# Tuning a minibinder against the molybdopterin synthase catalytic subunit

The target is the catalytic subunit of molybdopterin synthase from Pyrococcus abyssi, an enzyme of molybdenum cofactor biosynthesis. The site combines strands, loops and the side of a helix, and a 74-residue helical minibinder is modelled against it.

Target sequence: MGKSKVSLVKKPEDFNIEEAIALVSSSSTGGIVIFLGKVRDENLGRKVEKLIYEAYDEMAIKEMERIRNEALDRFPIVDALIWHRIGELEVGENTILVVVSAKHRREAFEACAWIVDEVKKRVPVWKREVTDEGEFWIEGDRHVPVKR

Starting binder: MEEVIRRFEEAAEIYQKLGGNVGAQKFLEKMFQELLEEYEKADTEEEKEVAEALALKVAEEAEKAVRKEIAAQQ

Predicted complex (target, then binder):
């Protein structure tokens, strides 16, 4: 199956950055800007062991597609790609990839920053972290323990 | 939290009546129930507020799904 410019990626091996770059590259590409989010080993004073994203694929994909289309309309860029991991992630794994290609670097930087912000605001995902002190639902910079 | 529950239940019912995506319905219902349980089990007011904020996000997504479905039928 061919790779999409908007995707929820379920397996870490399918998060191929070289492939993503190729998907948005063309003969008119003068610059590429990449944002790569990663799972850190610490958050909110706890040692993080795993990150879990829950989403319904169709809802999340549609919102990311809308964000990508808005970016293509707002910025004088050539192309954009948005991939988001879903499911369970280990420390050091990639969470989100945004790749923007443009004729010139300035608009690629501007569009990439805008896309990352919009994804964090609008894409319907719910985040949990498994830590050395238990599992927590995460809401911005706040959290609540998962109770058994 | 009572207001969040009413918003979610109303939106979920309308979405189902409009013939909305069954997978989306099931996901939203499961997520809402899970977060409502966390709200009910929470030990502190701050924990209740976080669980409520997450559940509110589910209700808001259900309401968005309703608006999109209404627009699609016009």
């Amino acid at each position: 199956m061919g790779k999409s410019k908007v995707s929820l990626v379920k397996k870490p091996e399918d998060f191929n950055i070289e492939e993503a770059i190729a998907l948005v590259s063309s003969s008119s590409t003068g610059g590429i800007v990449i944002f790569l989010g990663k799972v850190r080993d610490e958050n909110l004073g706890r040692k993080v062991e795993k990150l879990i994203y829950e989403a319904y694929d169709e809802m999340a994909i549609k919102e990311m597609e809308r964000i990508r289309n808005e970016a293509l309309d707002r910025f004088p860029i050539v192309d954009a790609l948005i991939w988001h991991r879903i499911g369970e992630l280990e420390v050091g794994e990639n969470t989100i990839l945004v790749v923007v290609s443009a004729k010139h670097r300035r608009e690629a930087f501007e569009a990439c920053a805008w896309i990352v912000d919009e994804v964090k605001k609008r894409v319907p995902v719910w985040k949990r972290e498994v830590t050395d002190e238990g599992e927590f639902w995460i809401e911005g910079d706040r959290h609540v323990p998962v109770k058994r | 939290m009572e207001e969040v529950i009413r918003r979610f239940e109303e939106a979920a019912e309308i979405y189902q009546k409009l013939g909305g995506n069954v997978g989306a319905q099931k996901f939203l219902e499961k997520m809402f129930q899970e977060l409502l349980e966390e709200y009910e089990k929470a030990d502190t007011e701050e924990e209740k507020e976080v669980a409520e904020a997450l559940a509110l996000k589910v209700a808001e997504e259900a309401e968005k799904a309703v608006r999109k479905e209404i627009a699609a039928q016009q």

On the target, Tyr56, Met59, Trp126, Trp137 and Val144 offer nonpolar surface, with charged residues such as Glu54, Glu63, Arg66 and Arg142 alongside. The binder faces them mainly with its second and third helices.

All structures here are computed, and every effect on binding comes from calculation rather than experiment. Each candidate is built from the parent, the best design so far, and compared with it. Mutations are always in the binder.

## Helix 2 and the target's aromatic residues

We begin with serine in place of Gly23, a helix 2 residue that only grazes the target's Tyr56. Summed up briefly, the prediction is much worse. The candidate cannot be placed reliably on the target, so its contacts offer no explanation. Perhaps this close approach leaves no room for even a small side chain.

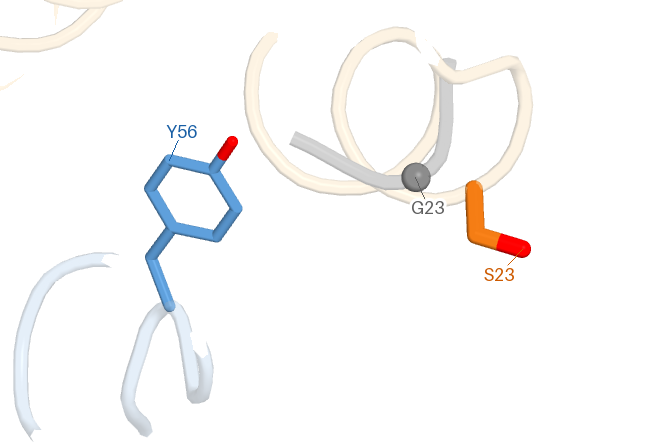
Serine in place of Gly23 beside target Tyr56, with the old residue in gray, the new one in orange and the target in blue. Each close-up shows one of several predicted models, with close polar atoms joined by dashes; the discussion ignores those that don't recur across predictions.

The next candidate has tyrosine in place of Phe27 and tryptophan in place of Glu38, both in helix 2. Phe27 lies against the target's Glu54, Ala55, Tyr56 and Trp126, while Glu38 meets target Trp137 and Val146 and hydrogen bonds to the Lys147 backbone.

For this variant, we'd expect far weaker binding than the parent's. No dependable binding mode emerges. A buried hydroxyl or an oversized indole could each be responsible.

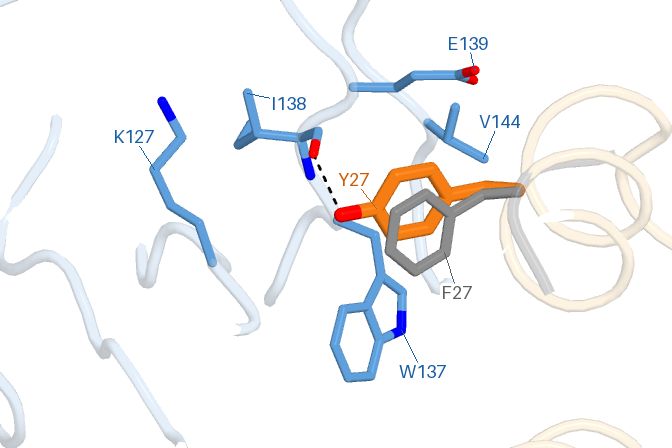
Tyrosine in place of Phe27, with the parent overlaid on the new pose and target Lys127, Trp137, Ile138, Glu139 and Val144 drawn.

Now take tryptophan in place of Leu28, which rests on the target's Met59 from helix 2. The change is predicted to hurt binding. Tryptophan still reaches Met59, but binder Glu61 loses that contact and binder Phe27 parts from target Glu54. New contacts with the target's Arg142 and Arg66 do not compensate, which suggests that the larger ring unsettles nearby packing.

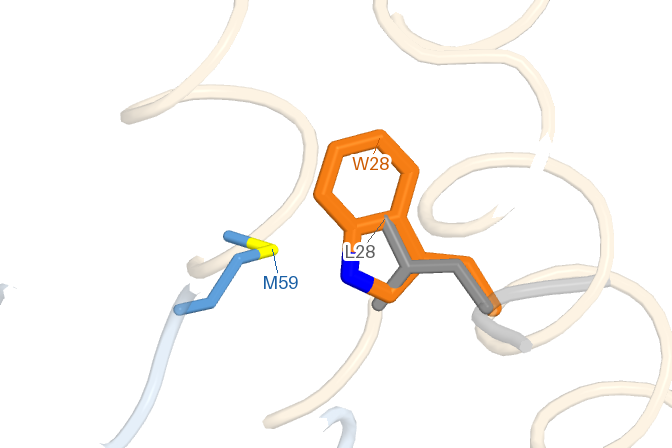
Tryptophan in place of Leu28, next to target Met59.

Another candidate combines valine in place of Asn21, threonine in place of Phe27 and valine in place of Leu54. The loop residue Asn21 hydrogen bonds to target Tyr56 and Glu58, and Phe27 spans target Tyr56 and Trp126. Leu54, in helix 3, touches target Trp126, Trp137 and Glu139, and its backbone hydrogen bonds to Trp126.

The short version: likely much worse binding, with no trustworthy model of the complex. Shorter, beta-branched residues probably cover the aromatic surface poorly, and they are also less comfortable in helices.

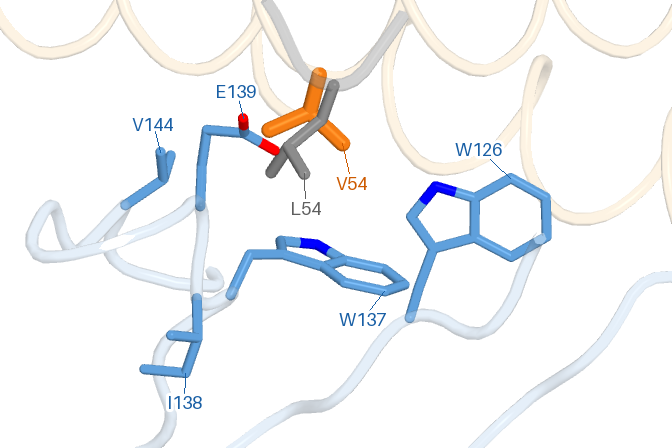
Valine in place of Leu54, among target Trp126, Trp137, Ile138, Glu139 and Val144.

Methionine in place of Gly23 and phenylalanine in place of Leu54 alter the close approach to target Tyr56 and the contact with target Trp126 and Trp137. The predicted direction for binding is steeply downward, and the binder's placement becomes uncertain. Crowding at position 23 would fit the serine result, although the rigid phenylalanine may contribute.

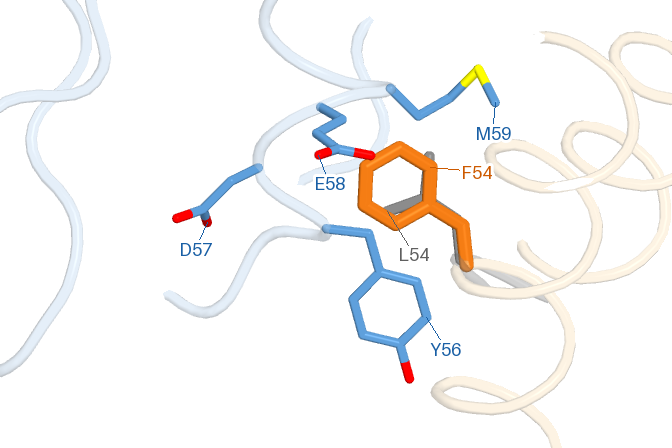
Phenylalanine in place of Leu54, with the parent overlaid on the new pose and target Tyr56, Asp57, Glu58 and Met59 drawn.

## The turn between the helices and the target's tail

Early in helix 3, we consider tryptophan in place of Glu47 and histidine in place of Val50. Glu47 leans on the target's Val144 and Pro145, and Val50 fits against its Arg142, His143 and Val144.

In a couple of words, the forecast is far worse. The calculation finds no convincing arrangement, possibly because the two rings need more space than this stretch of target allows.

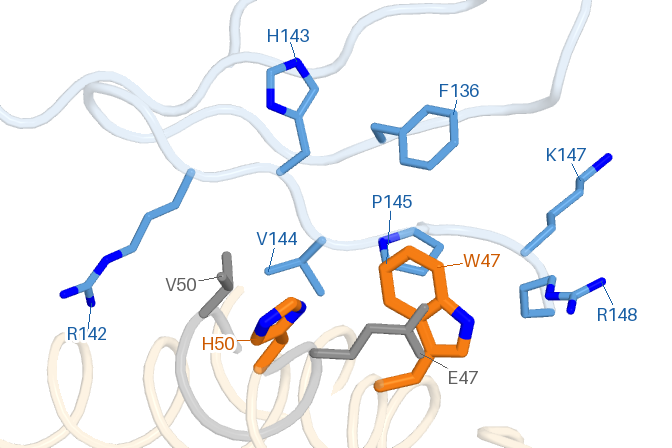
Tryptophan in place of Glu47 and histidine in place of Val50, with target residues including Arg142, His143, Val144 and Pro145.

Next come glutamates in place of Lys41 and Asp43, with tryptophan in place of Val58. Lys41, late in helix 2, touches target Lys147, and the loop residue Asp43 forms a salt bridge with that same lysine. Val58, in helix 3, sits on target Trp126.

We'd expect this variant to bind much more weakly than the parent, and its pose is too uncertain to interpret. Crowding against Trp126 is plausible, but the glutamates cannot be cleared of blame.

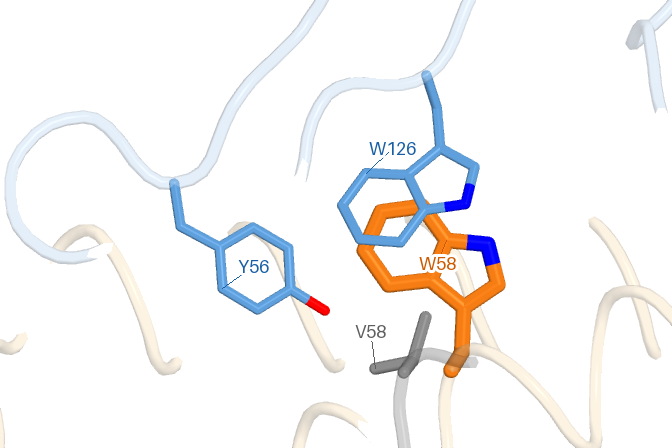
Tryptophan in place of Val58, with target Tyr56 and Trp126.

Along helix 2, a candidate carries leucine in place of Ala24, valine in place of Glu38 and alanine in place of Lys41. Ala24 touches target Tyr56, Glu38 lies on target Trp137 and Val146, and Lys41 lies beside target Lys147.

Together, the changes are predicted to help binding greatly, and this candidate becomes the parent. Leu24 keeps the Tyr56 contact, Val38 settles on target Trp137 and Val144, and Ala41 makes a backbone hydrogen bond to Lys147. Some contacts go, including binder Asn21's hydrogen bond to target Glu58. Better nonpolar coverage and the removal of a lysine beside a lysine are reasonable explanations, though no single mutation can take the credit.

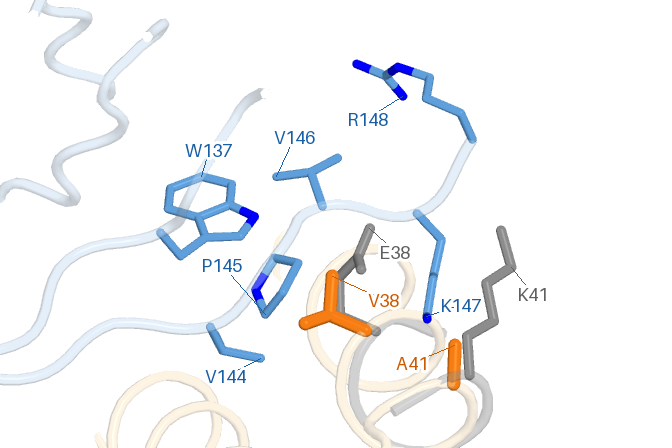
Valine in place of Glu38 and alanine in place of Lys41, with target Trp137 and Val144 through Arg148.

## The charged edges and neighboring packing

In helix 3 of this parent, consider alanine in place of Glu61 and aspartate in place of Lys68. Glu61 lies against the target's Met59, Pro124 and Trp126, while Lys68 is near the similarly charged target Arg66.

In short, binding is likely better, and both mutations are carried forward. Ala61 retains the Met59 contact, and Asp68 forms salt bridges with target Lys62 and Arg66. Binder Lys57 also gains a hydrogen bond to the backbone of target Val125. The pair probably works by removing a charge from nonpolar surroundings, by turning repulsion into attraction, or both.

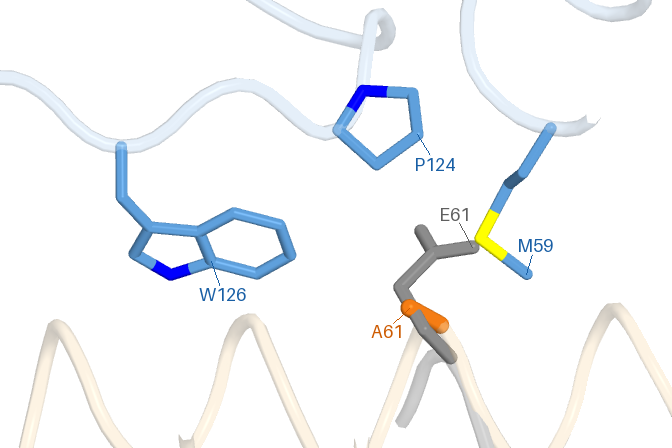
Alanine in place of Glu61, with target Met59, Pro124 and Trp126.

Glutamate in place of Asp43 now appears alone, at a loop position with no lasting target contact in this parent. Predicted binding moves in neither direction to speak of, so the parent stays. Glu43 reaches target Arg148 and forms a salt bridge, but such a pair at the edge of the site may gain little over contact with water.

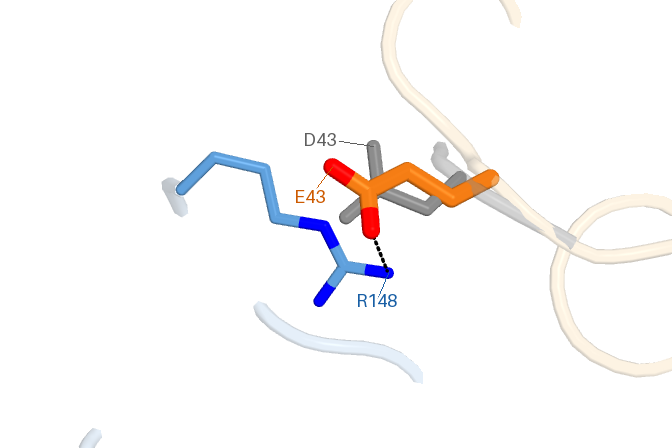
Glutamate in place of Asp43, beside target Arg148.

The following candidate has leucine in place of Phe27 and tryptophan in place of Glu49. Phe27 contacts target Ala55, Tyr56 and Trp126, and Glu49, in helix 3, has a salt bridge with target Arg142.

Where these mutations are made, modelled affinity falls sharply. Leu27 holds on to Tyr56 but loses Ala55 and Trp126, while Trp49 lies against Arg142 with no charge pairing. Hydrogen bonds from binder Asn21 and Leu54 to the target disappear too. Losing either the aromatic ring or the salt bridge could underlie the drop.

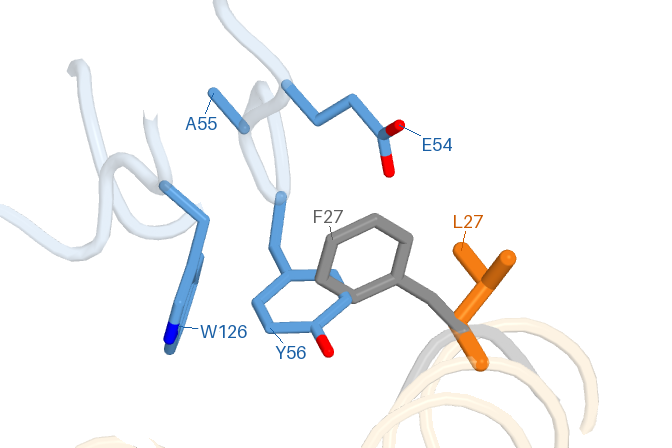
Leucine in place of Phe27, with target Glu54, Ala55, Tyr56 and Trp126.

Now combine lysine in place of Asp43, leucine in place of the binder's Ala55 and glutamate in place of Asp68. Neither the loop aspartate nor the helix 3 alanine has a steady target partner, whereas Asp68 pairs with target Lys62 and Arg66.

In a word, the prediction is neutral, and the parent is retained. Glu68 keeps both salt bridges while nearing target Glu63, Lys43 approaches the like charge of target Arg148, and Leu55 remains uninvolved. Unless opposing effects cancel, either acid seems to serve at position 68.

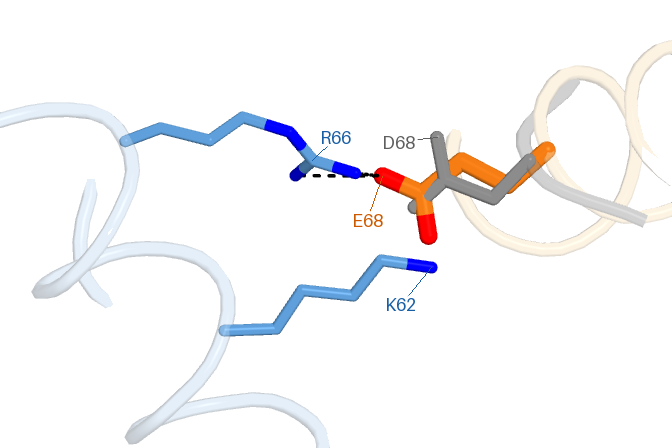
Glutamate in place of Asp68, with target Lys62 and Arg66.

Glutamate in place of Lys64 reverses a helix 3 charge that pairs with target Glu63 and sits near target Arg66. We'd expect binding on par with the parent's, and the lysine stays. Glu64 forms a salt bridge with Arg66 but now faces a like charge in Glu63, apparently trading one attraction and one repulsion for their opposites.

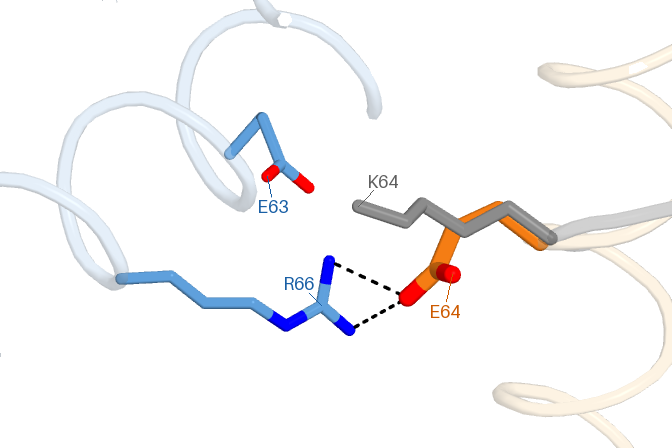
Glutamate in place of Lys64, with target Glu63 and Arg66.

## The face over the target's strands

Here a candidate has leucine in place of Glu34, lysine in place of Val50 and histidine in place of Leu54. Glu34 touches target Trp137 from helix 2, Val50 meets target Arg142 through Val144, and Leu54 contacts target Trp126, Trp137 and Glu139.

The short version is that binding is likely far worse. No reliable pose remains to inspect. Polar residues at positions 50 and 54 may be costly to bury, particularly a lysine near the target's Arg142.

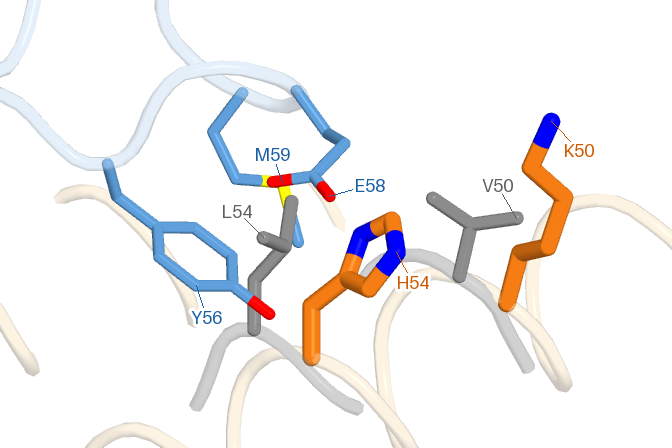
Histidine in place of Leu54 and lysine in place of Val50, with the parent overlaid on the new pose and target Tyr56, Glu58 and Met59 drawn.

Tyrosine in place of Val50 changes only the residue facing target Arg142, His143 and Val144. The computed direction for binding is downward. Tyr50 keeps those partners, adds target Trp137, Ile138 and Glu139, and hydrogen bonds to the backbone of the latter two.

However, binder Glu49 loses its salt bridge to target Arg142, and binder Ala53 and Leu54 lose their packing against target Glu139 and Trp126, respectively. The large ring seems to win its contacts at its neighbors' expense.

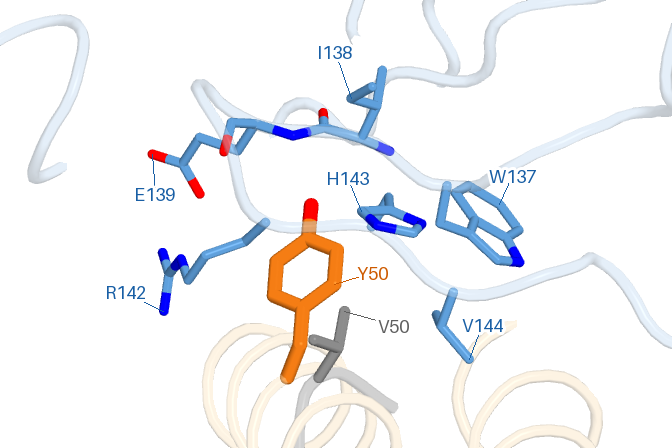
Tyrosine in place of Val50, with target Trp137 through Glu139 and Arg142 through Val144.

Back in helix 2, take lysine in place of Met31, which lies against the target's Glu54, Trp126 and Trp137. The change is predicted to help binding slightly, and it passes into the parent. Lys31 forms a salt bridge with Glu54 and still rests on Trp126, though it gives up Trp137. Its hydrocarbon stem probably replaces part of methionine's packing while its tip finds an opposite charge.

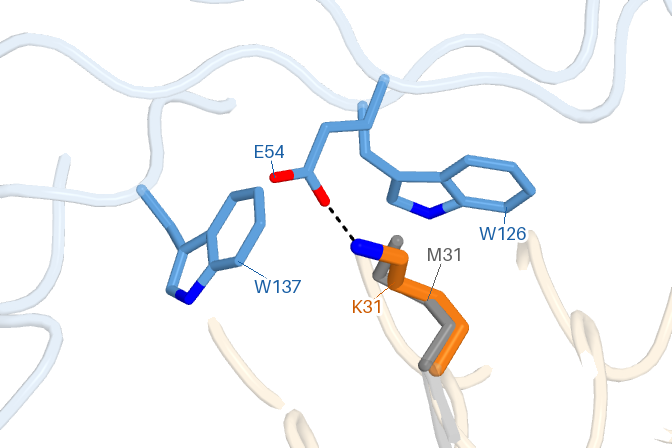
Lysine in place of Met31, with target Glu54, Trp126 and Trp137.

From that parent comes a candidate with alanine in place of Phe27, tyrosine in place of Lys31 and glutamate in place of Ala51. Phe27 spans target Ala55, Tyr56 and Trp126, Lys31 pairs with target Glu54, and Ala51 just brushes target Val144 from helix 3.

With these mutations, predicted affinity drops steeply, and the binder has no well-defined placement. Removing the ring and the salt bridge while adding an acid beside a valine offers several possible causes, which this candidate cannot separate.

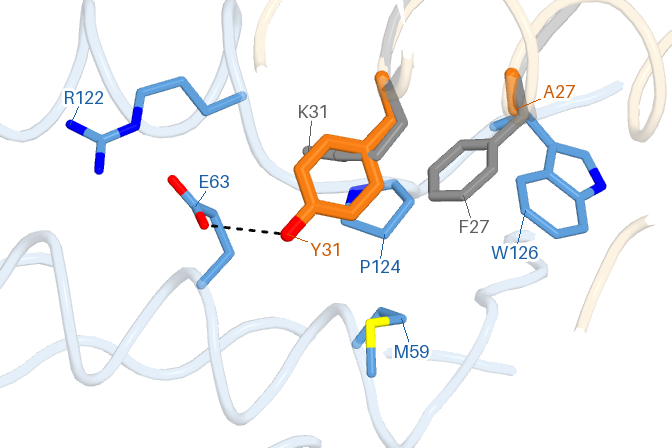
Tyrosine in place of Lys31 and alanine in place of Phe27, with the parent overlaid on the new pose and target Met59, Glu63, Arg122, Pro124 and Trp126 drawn.

## The whole interface

The best design overall carries Leu24, Lys31, Val38, Ala41, Ala61 and Asp68, and is predicted to bind far better than the starting binder.

Final binder: MEEVIRRFEEAAEIYQKLGGNVGLQKFLEKKFQELLEVYEAADTEEEKEVAEALALKVAEAAEKAVRDEIAAQQ

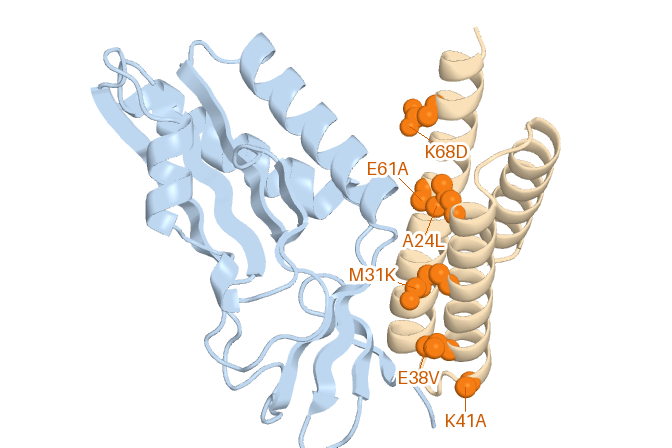
The final complex, with the target in pale blue, the binder in pale orange and side chains that differ from the start as orange spheres.

The predictions favor a closely fitted nonpolar center. Binder Phe27 spans target Tyr56 and Trp126, Leu54 and Val58 cover target Trp126, and a compact Val50 fits against target Arg142 through Val144. Every candidate that replaces Phe27, Leu54 or Val58 fares much worse, although each also carries other mutations. Leucine at 24, valine at 38 and alanine at 41 are favored as a group, as is alanine at 61 together with an acid at 68.

Around that center, the predictions favor complementary charge: the acid at 68 faces target Arg66, and lysine at 31 gains a little opposite target Glu54. Binder positions 43 and 64 appear to tolerate either sign. The changes to avoid are a side chain in place of Gly23 and bulky rings at positions 28 and 50, where new contacts can come at the cost of those already holding the interface together.